# A nanobody against a Microbacterium helix-turn-helix regulator

The nanobody covered a largely helical surface of its target, a helix-turn-helix transcriptional regulator from Microbacterium. Leucine and valine side chains formed a nonpolar patch beside a helix ending in histidine and tyrosine, with acidic residues and arginines nearby. CDR2 and CDR3 made most of the contacts, joined by CDR1 and part of the framework.

Target sequence: MRRAIAHIEAHAKEPLTLEDIAVASGISSRGLQHAFRRALDTTPMEYLRLVRVVGAHEALRAGVPVSVAEVARRWGFSSASRFARYHRDHYGRNPAQVARMF

Starting nanobody: QVQLQESGGGSVQAGGSLTLSCAASGYTSSIKTMGWFRQAPGKENEGVAAIIIAGSVATYADSVKGRFTISRDNAKDTVYLRMNSLKPEDTAIYYCASSSSLSFAEGKFRYWGQGTQVTVSS

Backbone model:
Amino acid sequence: MRRAIAHIEAHAKEPLTLEDIAVASGISSRGLQHAFRRALDTTPMEYLRLVRVVGAHEALRAGVPVSVAEVARRWGFSSASRFARYHRDHYGRNPAQVARMF
Amino acid sequence: QVQLQESGGGSVQAGGSLTLSCAASGYTSSIKTMGWFRQAPGKENEGVAAIIIAGSVATYADSVKGRFTISRDNAKDTVYLRMNSLKPEDTAIYYCASSSSLSFAEGKFRYWGQGTQVTVSS
């Protein structure tokens, strides 16, 4: 469990599959999903998404010189609209409300 | 049912440091996020810092970033707010809060402590 979380947090900007995380953790994919459900009532891939939302949020607050869509892409989101929905779920605000111009 | 107890508040001079603690009790297995909010005189409640209990993912208000650090005990039932380089503007009642969601939004925080006063004099 702890190894899986550390691996997700360290590699969130990279392509990661459930198998990649399971291998890094030394357990099966099924065992990993069970551990996340028991501890956090979530999945490893949903946790990865959360870490990505946080990273993208912090980049927007720092005033990066790129669009919200480009920040989302850099943090592994396939669409700006899906990123915006997840950002609202976790922060209660649209990404544009926290973005800065440098 | 979750109960939260803050401690560590007090008075310091500007530039000083304080560390707040928040101990959780009751149904603590439900806690996924813990955070600190503050309310200065005549102002609305403001989020200060929050952390996902299972890992190290944290977020901070712009006004405290680089000066404040939220952390947790390995047992996950206690979080700390280390406050360095304190300014008079940091004077407020600081509240610990918890959520059963992986969310930093204030509306998702269901349980709140009684608050601890922090006073920073110039």
């Amino acid at each position: 469990m702890r190894r899986a979380i550390a691996h997700i947090e360290a590699h969130a900007k990279e392509p990661l599959t459930l198998e990649d995380i399971a291998v890094a953790s030394g357990i099966s994919s099924r065992g990993l999903q069970h551990a996340f459900r028991r501890a956090l009532d979530t999945t490893p891939m949903e946790y990865l998404r959360l870490v990505r939302v946080v990273g993208a949020h912090e980049a927007l607050r720092a005033g990066v010189p790129v669009s919200v869509a480009e920040v989302a892409r850099r943090w592994g989101f396939s669409s700006a609209s899906r990123f915006a929905r997840y950002h609202r779920d976790h922060y209660g605000r649209n990404p544009a409300q926290v973005a800065r111009m440098f | 049912q979750v109960q939260l107890q803050e401690s560590g508040g007090g008075s310091v001079q500007a530039g000083g440091s304080l560390t707040l603690s928040c101990a959780a009790s009751g149904y603590t297995s439900s806690i996924k996020t813990m955070g600190w909010f503050r309310q200065a005189p005549g102002k609305e409640n403001e989020g200060v810092a929050a952390i996902i209990i299972a890992g190290s993912v944290a977020t901070y208000a712009d006004s405290v970033k680089g000066r404040f650090t939220i952390s947790r005990d390995n047992a996950k039932d206690t979080v700390y707010l280390r406050m360095n380089s304190l300014k008079p503007e940091d004077t407020a009642i600081y509240y610990c809060a918890s959520s059963s969601s992986l969310s930093f939004a204030e509306g998702k925080f269901r349980y709140w402590g009684q608050g601890t006063q922090v006073t920073v004099s110039s």

Every structure and binding change described here was predicted by computation, and none was observed in an experiment. Numbering runs sequentially along each chain and follows no antibody scheme. Each mutant was built from the baseline, the best design up to that point, and compared with it. Edits always refer to the binder.

## CDR2 and CDR3 across the helical face

In I52A/S103R, the edits replaced Ile52, which lay against target Leu50, and Ser103, which hydrogen-bonded to the backbone of target Asp89 and His90. The predicted effect on binding was strongly detrimental. No reliable pose emerged, so new contacts could not be read. Alanine may have left a nonpolar gap, or arginine may have fitted the helix end poorly.

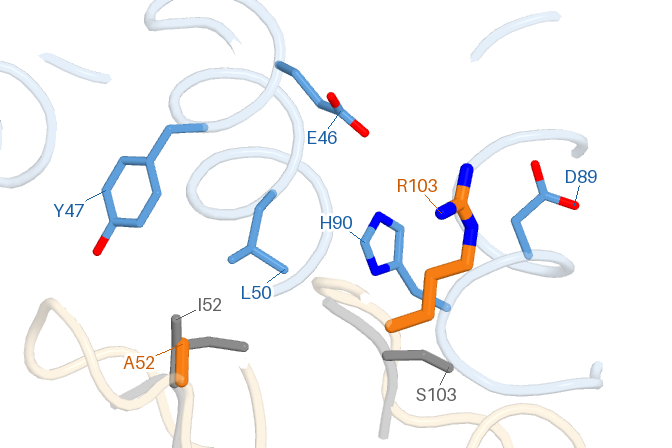
I52A and S103R near target Tyr47, Leu50, Asp89 and His90, with old side chains in gray, new ones in orange and target residues in blue. These views use one predicted model apiece and draw its polar contacts as dashes; the description keeps to bonds found in a majority of the models.

S56P/A105I changed Ser56, which bonded to target Glu9 through both backbone and hydroxyl, and Ala105, whose backbone paired with that of target His90. The bottom line was poorer predicted binding. Pro56 merely rested against Glu9, as expected of a residue with no hydrogen-bond donor. Ile105 touched target His90, Tyr91 and Gly92 without the backbone bond, and binder Ser103 also lost its bond to His90. The added packing apparently did not repay these losses.

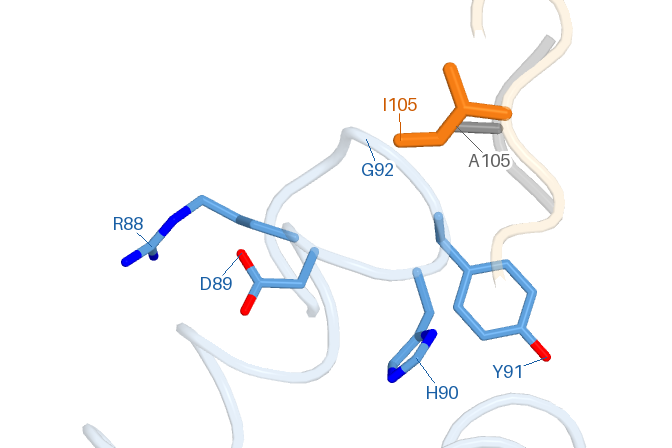
A105I beside target His90, Tyr91 and Gly92.

I52R/A105L altered the isoleucine on target Leu50 and the alanine bonded to target His90. The computed effect on binding was strongly negative, and the nanobody could not be placed with confidence. A charge beside a nonpolar patch was a plausible cause, though the larger residue at 105 may have contributed.

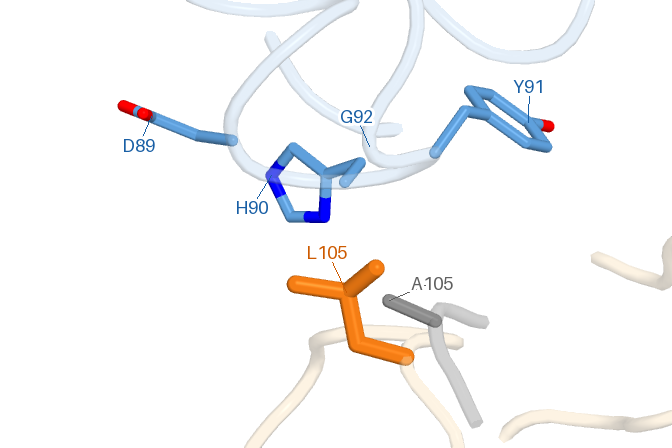
A105L with target Asp89, His90, Tyr91 and Gly92.

S56Y/F104Y replaced the serine bonded to target Glu9 along with Phe104, which sat against target Val54 and Tyr91 and shared a backbone bond with His90. The pair was predicted to render the nanobody far less potent at binding. No dependable complex was obtained. Tyrosine may have been too bulky at 56, or its hydroxyl costly to bury at 104.

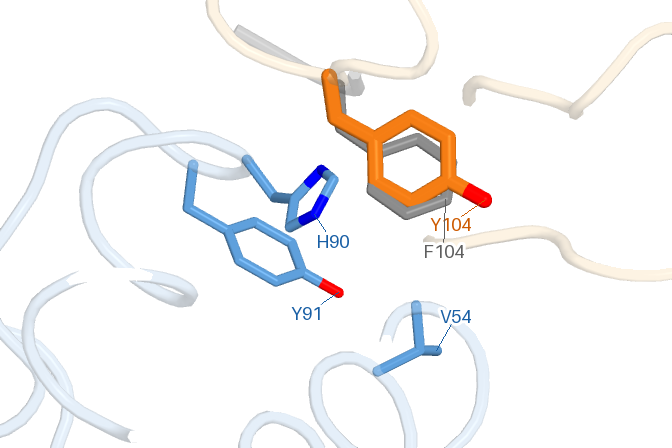
F104Y among target Val54, His90 and Tyr91.

## Around target Glu58 and the His90 helix end

T59S/S103F changed Thr59, which bonded to target Glu58 and touched Tyr91, and the serine bonded to the backbone of target Asp89 and His90. Against the baseline, this mutant was predicted to be a better binder, and both edits were carried forward.

Ser59 kept the threonine's contacts and added a hydrogen bond to target Tyr91, while Phe103 lay over Asp89 and His90 instead of bonding to them. Elsewhere in the binder, the Tyr60 backbone bonded to target Glu58, Phe104 and Ala105 gained packing against His90 and Tyr91 respectively, and Leu102 lost its backbone bond to His90. Removing threonine's methyl group may have allowed a closer fit, but neither edit was tested alone.

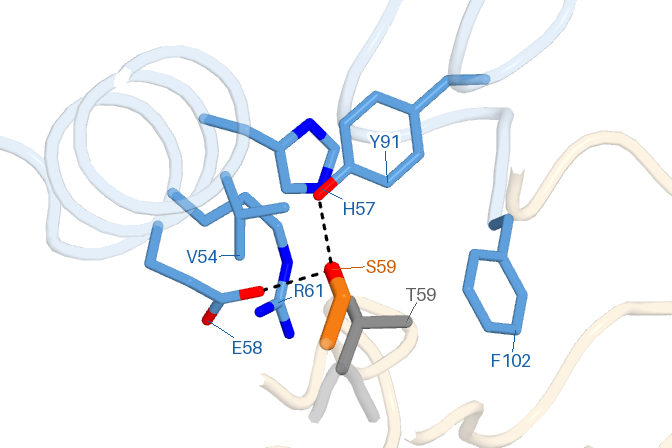
T59S near target Val54, Glu58, Arg61 and Tyr91.

A58T/F103G replaced Ala58, which grazed target Val54 and Glu58, and removed the ring covering target Asp89 and His90. The modelled effect on binding was detrimental. Thr58 only brushed Val54, and Gly103 scarcely reached His90. Binder Ser59 lost its hydrogen bonds and Val57 lost contact with target Val51, suggesting that CDR2 had shifted.

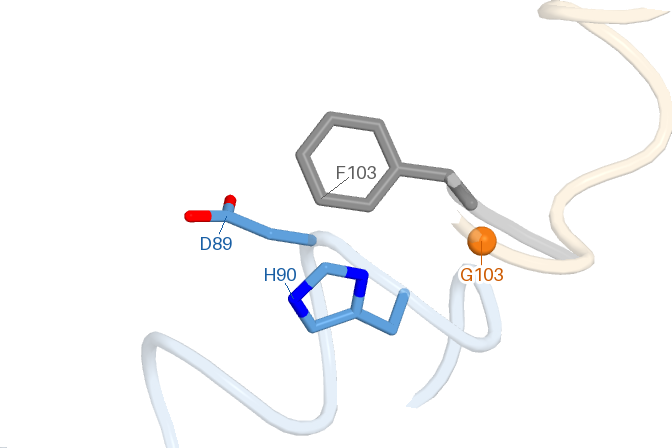
F103G beside target Asp89 and His90.

K32R/F104W enlarged Lys32, which touched target Leu40, and Phe104, which nestled among target Val54, His90 and Tyr91. The bottom line was much poorer predicted binding. Arg32 added a bond to the Leu40 backbone, and Trp104 kept the old ring's partners. However, binder Ser59 lost hold of target Tyr91, and Tyr60 lost its bond to target Glu58. The larger indole may have displaced its neighbors, a cost that the edited residue's own contacts would not reveal.

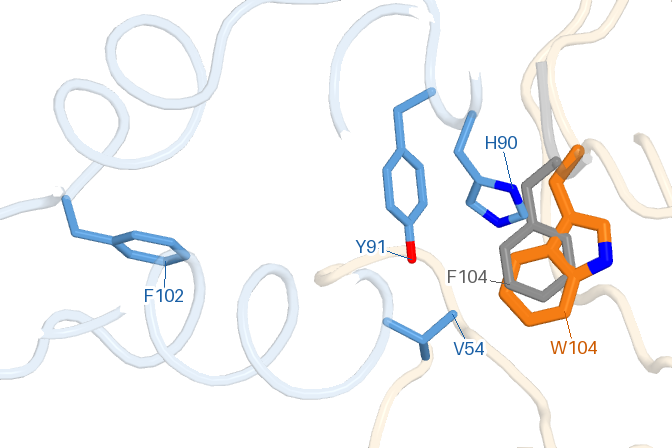
F104W among target Val54, His90, Tyr91 and Phe102.

G55H/S59V changed Gly55, which skimmed target Ile5, Glu9 and Tyr47, and Ser59, bonded to target Glu58 and Tyr91. The predicted effect on binding was sharply negative, with no trustworthy pose. Valine lacked the hydroxyl for those bonds, and histidine may have crowded a turn suited to glycine.

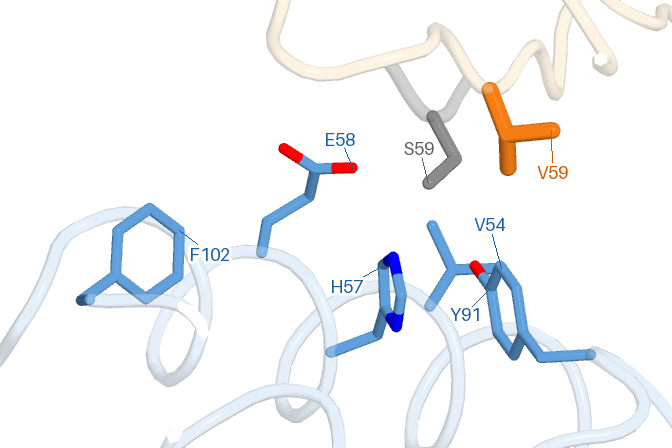
S59V near target Val54, Glu58 and Tyr91.

## The CDR2 turn and the CDR3 contacts

A54P/A105F replaced Ala54, which touched target Leu40, and Ala105, which bonded to target His90 and touched Tyr91. The edits were predicted to make the nanobody a far less potent binder. Pro54 reached target Ile5 as well as Leu40, while Phe105 spread over His90, Tyr91 and Gly92 but lost the backbone bond. Binder Leu102 regained its bond to His90, and Phe104 reached target Leu50. These gains did not explain the result, although the lost bond or strain from proline might have outweighed them.

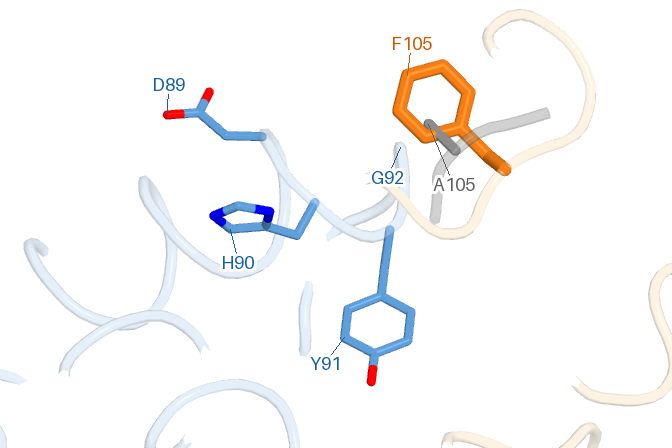
A105F beside target His90, Tyr91 and Gly92.

A54V/S56G/F103S altered the alanine on target Leu40, the serine on target Glu9 and the ring over target Asp89 and His90. Against the baseline, it was predicted to be a much poorer binder. The new valine still touched Leu40, and binder Ser103 and Leu102 recovered their original bonds. Gly56, however, made no lasting contact, binder Val57 left target Val51, and Ser59 lost its hydrogen bonds. A loosened CDR2 seemed the likeliest cause.

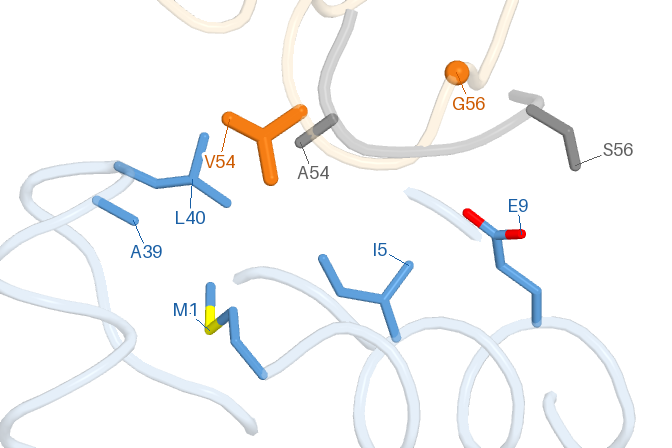
A54V and S56G near target Ile5, Glu9 and Leu40.

I52M/G55Q/A105S changed the isoleucine on target Leu50, the glycine near target Ile5, Glu9 and Tyr47, and the alanine at target His90 and Tyr91. The computed effect on binding was severely detrimental. The pose was too uncertain for contacts to explain why, though this mutant again put a side chain at binder position 55.

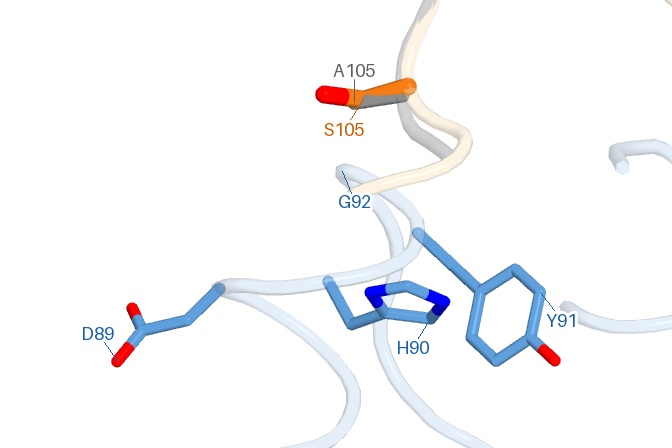
A105S with target Asp89, His90, Tyr91 and Gly92.

S56Y/F103Y put tyrosines in place of the serine bonded to target Glu9 and the phenylalanine over target Asp89 and His90. The bottom line was far weaker predicted binding. Tyr103 packed as phenylalanine had, whereas Tyr56 kept only the backbone bond to Glu9. Bulk at 56 was a reasonable suspect, but a cost from the new hydroxyl at 103 could not be excluded.

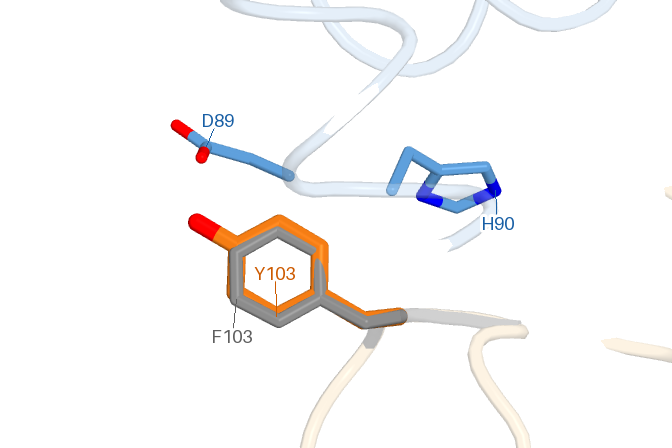
F103Y beside target Asp89 and His90.

K32Y/A54P/V57I replaced Lys32 and Ala54, both on target Leu40, and Val57, which lay against target Glu9, Val51 and Val54. The modelled effect on binding was strongly negative, and no convincing pose was found. Proline at 54 had now appeared in two poorly faring mutants and may have distorted the turn, but the edits could not be separated.

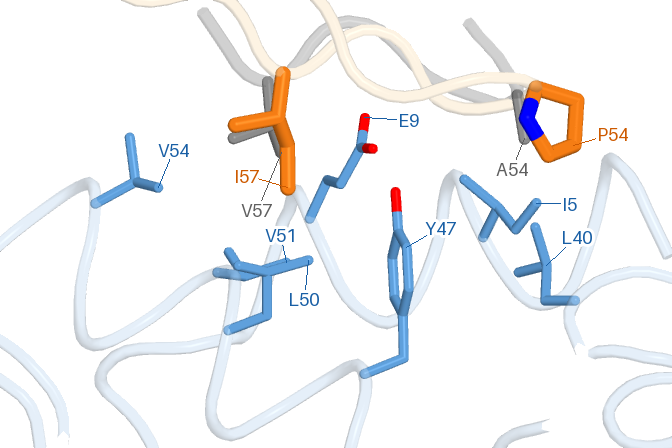
V57I and A54P near target Glu9, Leu40, Val51 and Val54.

S59K/L102I changed the serine bonded to target Glu58 and Tyr91 along with Leu102, which rested on target Thr42 and Leu50. The pair was predicted to leave the nanobody much less potent at binding, and its placement was uncertain. Lysine could in principle have paired with Glu58 but may have lacked room, while isoleucine's branch near the backbone may have disturbed CDR3.

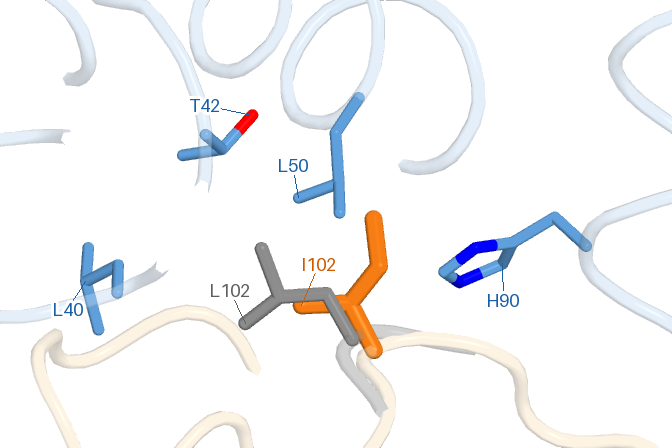
L102I, laid onto the baseline's pose, near target Leu40, Thr42, Leu50 and His90.

S56N/A105Q introduced amides in place of the serine on target Glu9 and the alanine at target His90 and Tyr91. Against the baseline, predicted binding was about unchanged, and the edits were not kept. Asn56 retained only the backbone bond to Glu9. Gln105 preserved the backbone pairing with His90, touched target Tyr91 and Gly92, and bonded to the backbone of target Asp89. A gain there may have offset a loss at 56, and a longer side chain evidently could fit at 105.

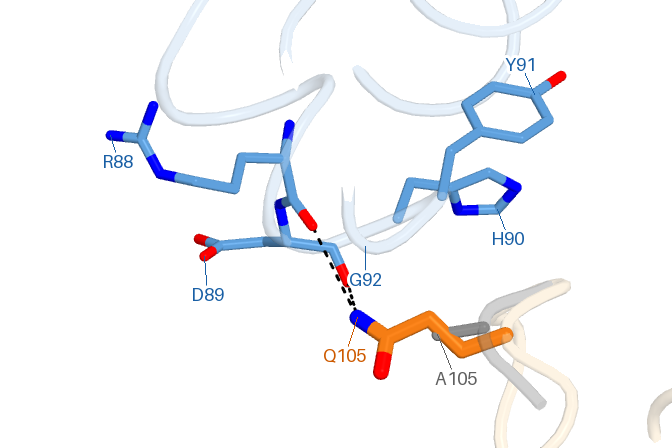
A105Q beside target Asp89, His90, Tyr91 and Gly92.

G55S/S59Y enlarged the glycine bordering target Ile5, Glu9 and Tyr47 and the serine between target Glu58 and Tyr91. The predicted effect on binding was highly detrimental. Without a reliable complex, crowding at either position remained only an inference.

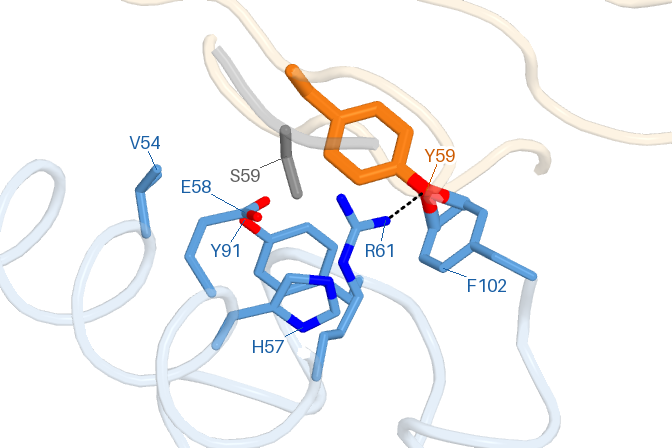
S59Y near target Val54, Glu58, Arg61 and Tyr91.

## Around target Leu50

A50K/L102Y changed binder Ala50, which had no consistent target contact, and the leucine on target Thr42 and Leu50. The bottom line was improved predicted binding, and this mutant became the baseline. Tyr102 kept the leucine's packing and added a hydrogen bond to the backbone of target Leu40, while Lys50 still made no steady contact. Binder Lys32 left Leu40, and Tyr60 lost its bond to target Glu58. Tyrosine plausibly suited a site where nonpolar surface adjoined exposed loop backbone, although an indirect contribution from Lys50 remained possible.

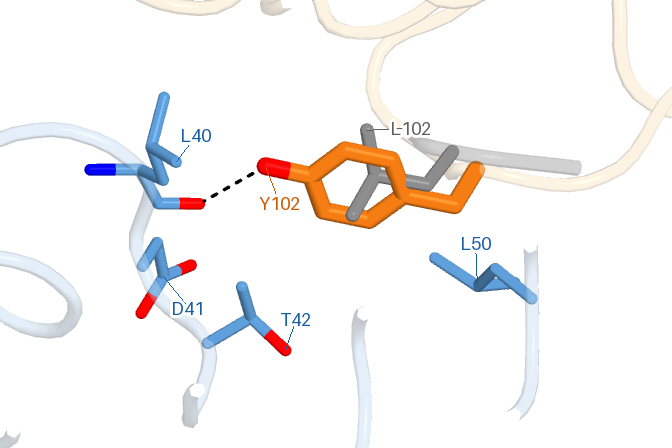
L102Y among target Leu40, Asp41, Thr42 and Leu50.

I52Y/V57I/F103S replaced the isoleucine on target Leu50, the valine on target Glu9, Val51 and Val54, and the phenylalanine over target Asp89 and His90. The computed effect on binding was positive, and all three edits were kept.

Tyr52 spanned target Tyr47, Leu50 and His90 and hydrogen-bonded to the histidine. Ile57 kept the valine's partners, and Ser103 again bonded to the backbone at the helix end. Binder Lys32 gained a salt bridge to target Asp41 and Tyr60 a backbone bond to target Arg61, while Ser59 lost its contacts with Glu58 and Tyr91. The reach of Tyr52 offered the most direct explanation, but it was not isolated. Both accompanying edits had also appeared in mutants that fared badly, a reminder that a combined result cannot be assigned to each member.

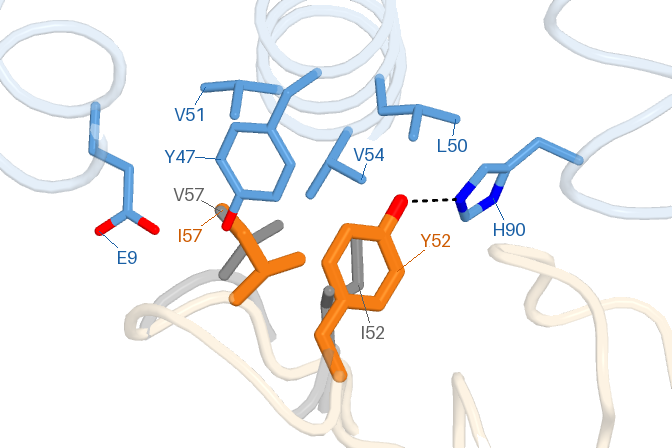
V57I and I52Y near target Glu9, Tyr47, Leu50, Val51, Val54 and His90.

## The whole interface

This last mutant was the best design overall and was predicted to bind far better than the starting nanobody. It carried A50K/I52Y/V57I/T59S/L102Y, with position 103 back at serine, and its interface was modelled with confidence.

Final nanobody: QVQLQESGGGSVQAGGSLTLSCAASGYTSSIKTMGWFRQAPGKENEGVAKIYIAGSIASYADSVKGRFTISRDNAKDTVYLRMNSLKPEDTAIYYCASSSSYSFAEGKFRYWGQGTQVTVSS

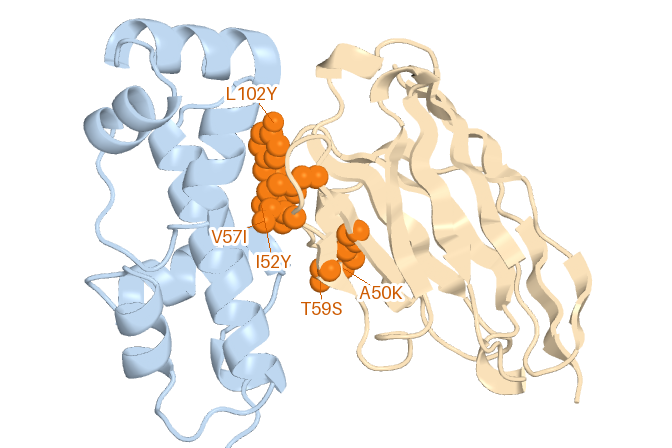
The final complex, with the target in pale blue, the binder in pale orange and side chains that differ from the start as orange spheres.

The predictions favored a binder that covered the nonpolar patch while hydrogen-bonding around it. Tyrosines at binder positions 52 and 102 did both, sharing target Leu50 and bonding to His90 and the Leu40 backbone respectively. A branched aliphatic residue at 57 covered target Val51 and Val54. Binder Phe104 and Ala105 lay against target Tyr91 and paired with the His90 backbone, while serine and phenylalanine each served at 103 in improved designs.

In CDR2, the favored designs kept small residues at 54, 55 and 59, with Ser56 bonded to target Glu9. Complementary charges completed the interface: binder Lys32 with target Asp41, binder Asp62 with target Arg61 and Arg100, and binder Lys65 with target Glu58.

Because edits always came in groups, the cautions were tentative. The predictions disfavored mutants with alanine, arginine or methionine at 52, proline at 54 or 56, a side chain at 55, glycine or tyrosine at 56, or valine, lysine or tyrosine at 59. They also went against larger rings at 104 and bulky nonpolar residues at 105, where extra packing could come at the cost of the backbone bond to target His90.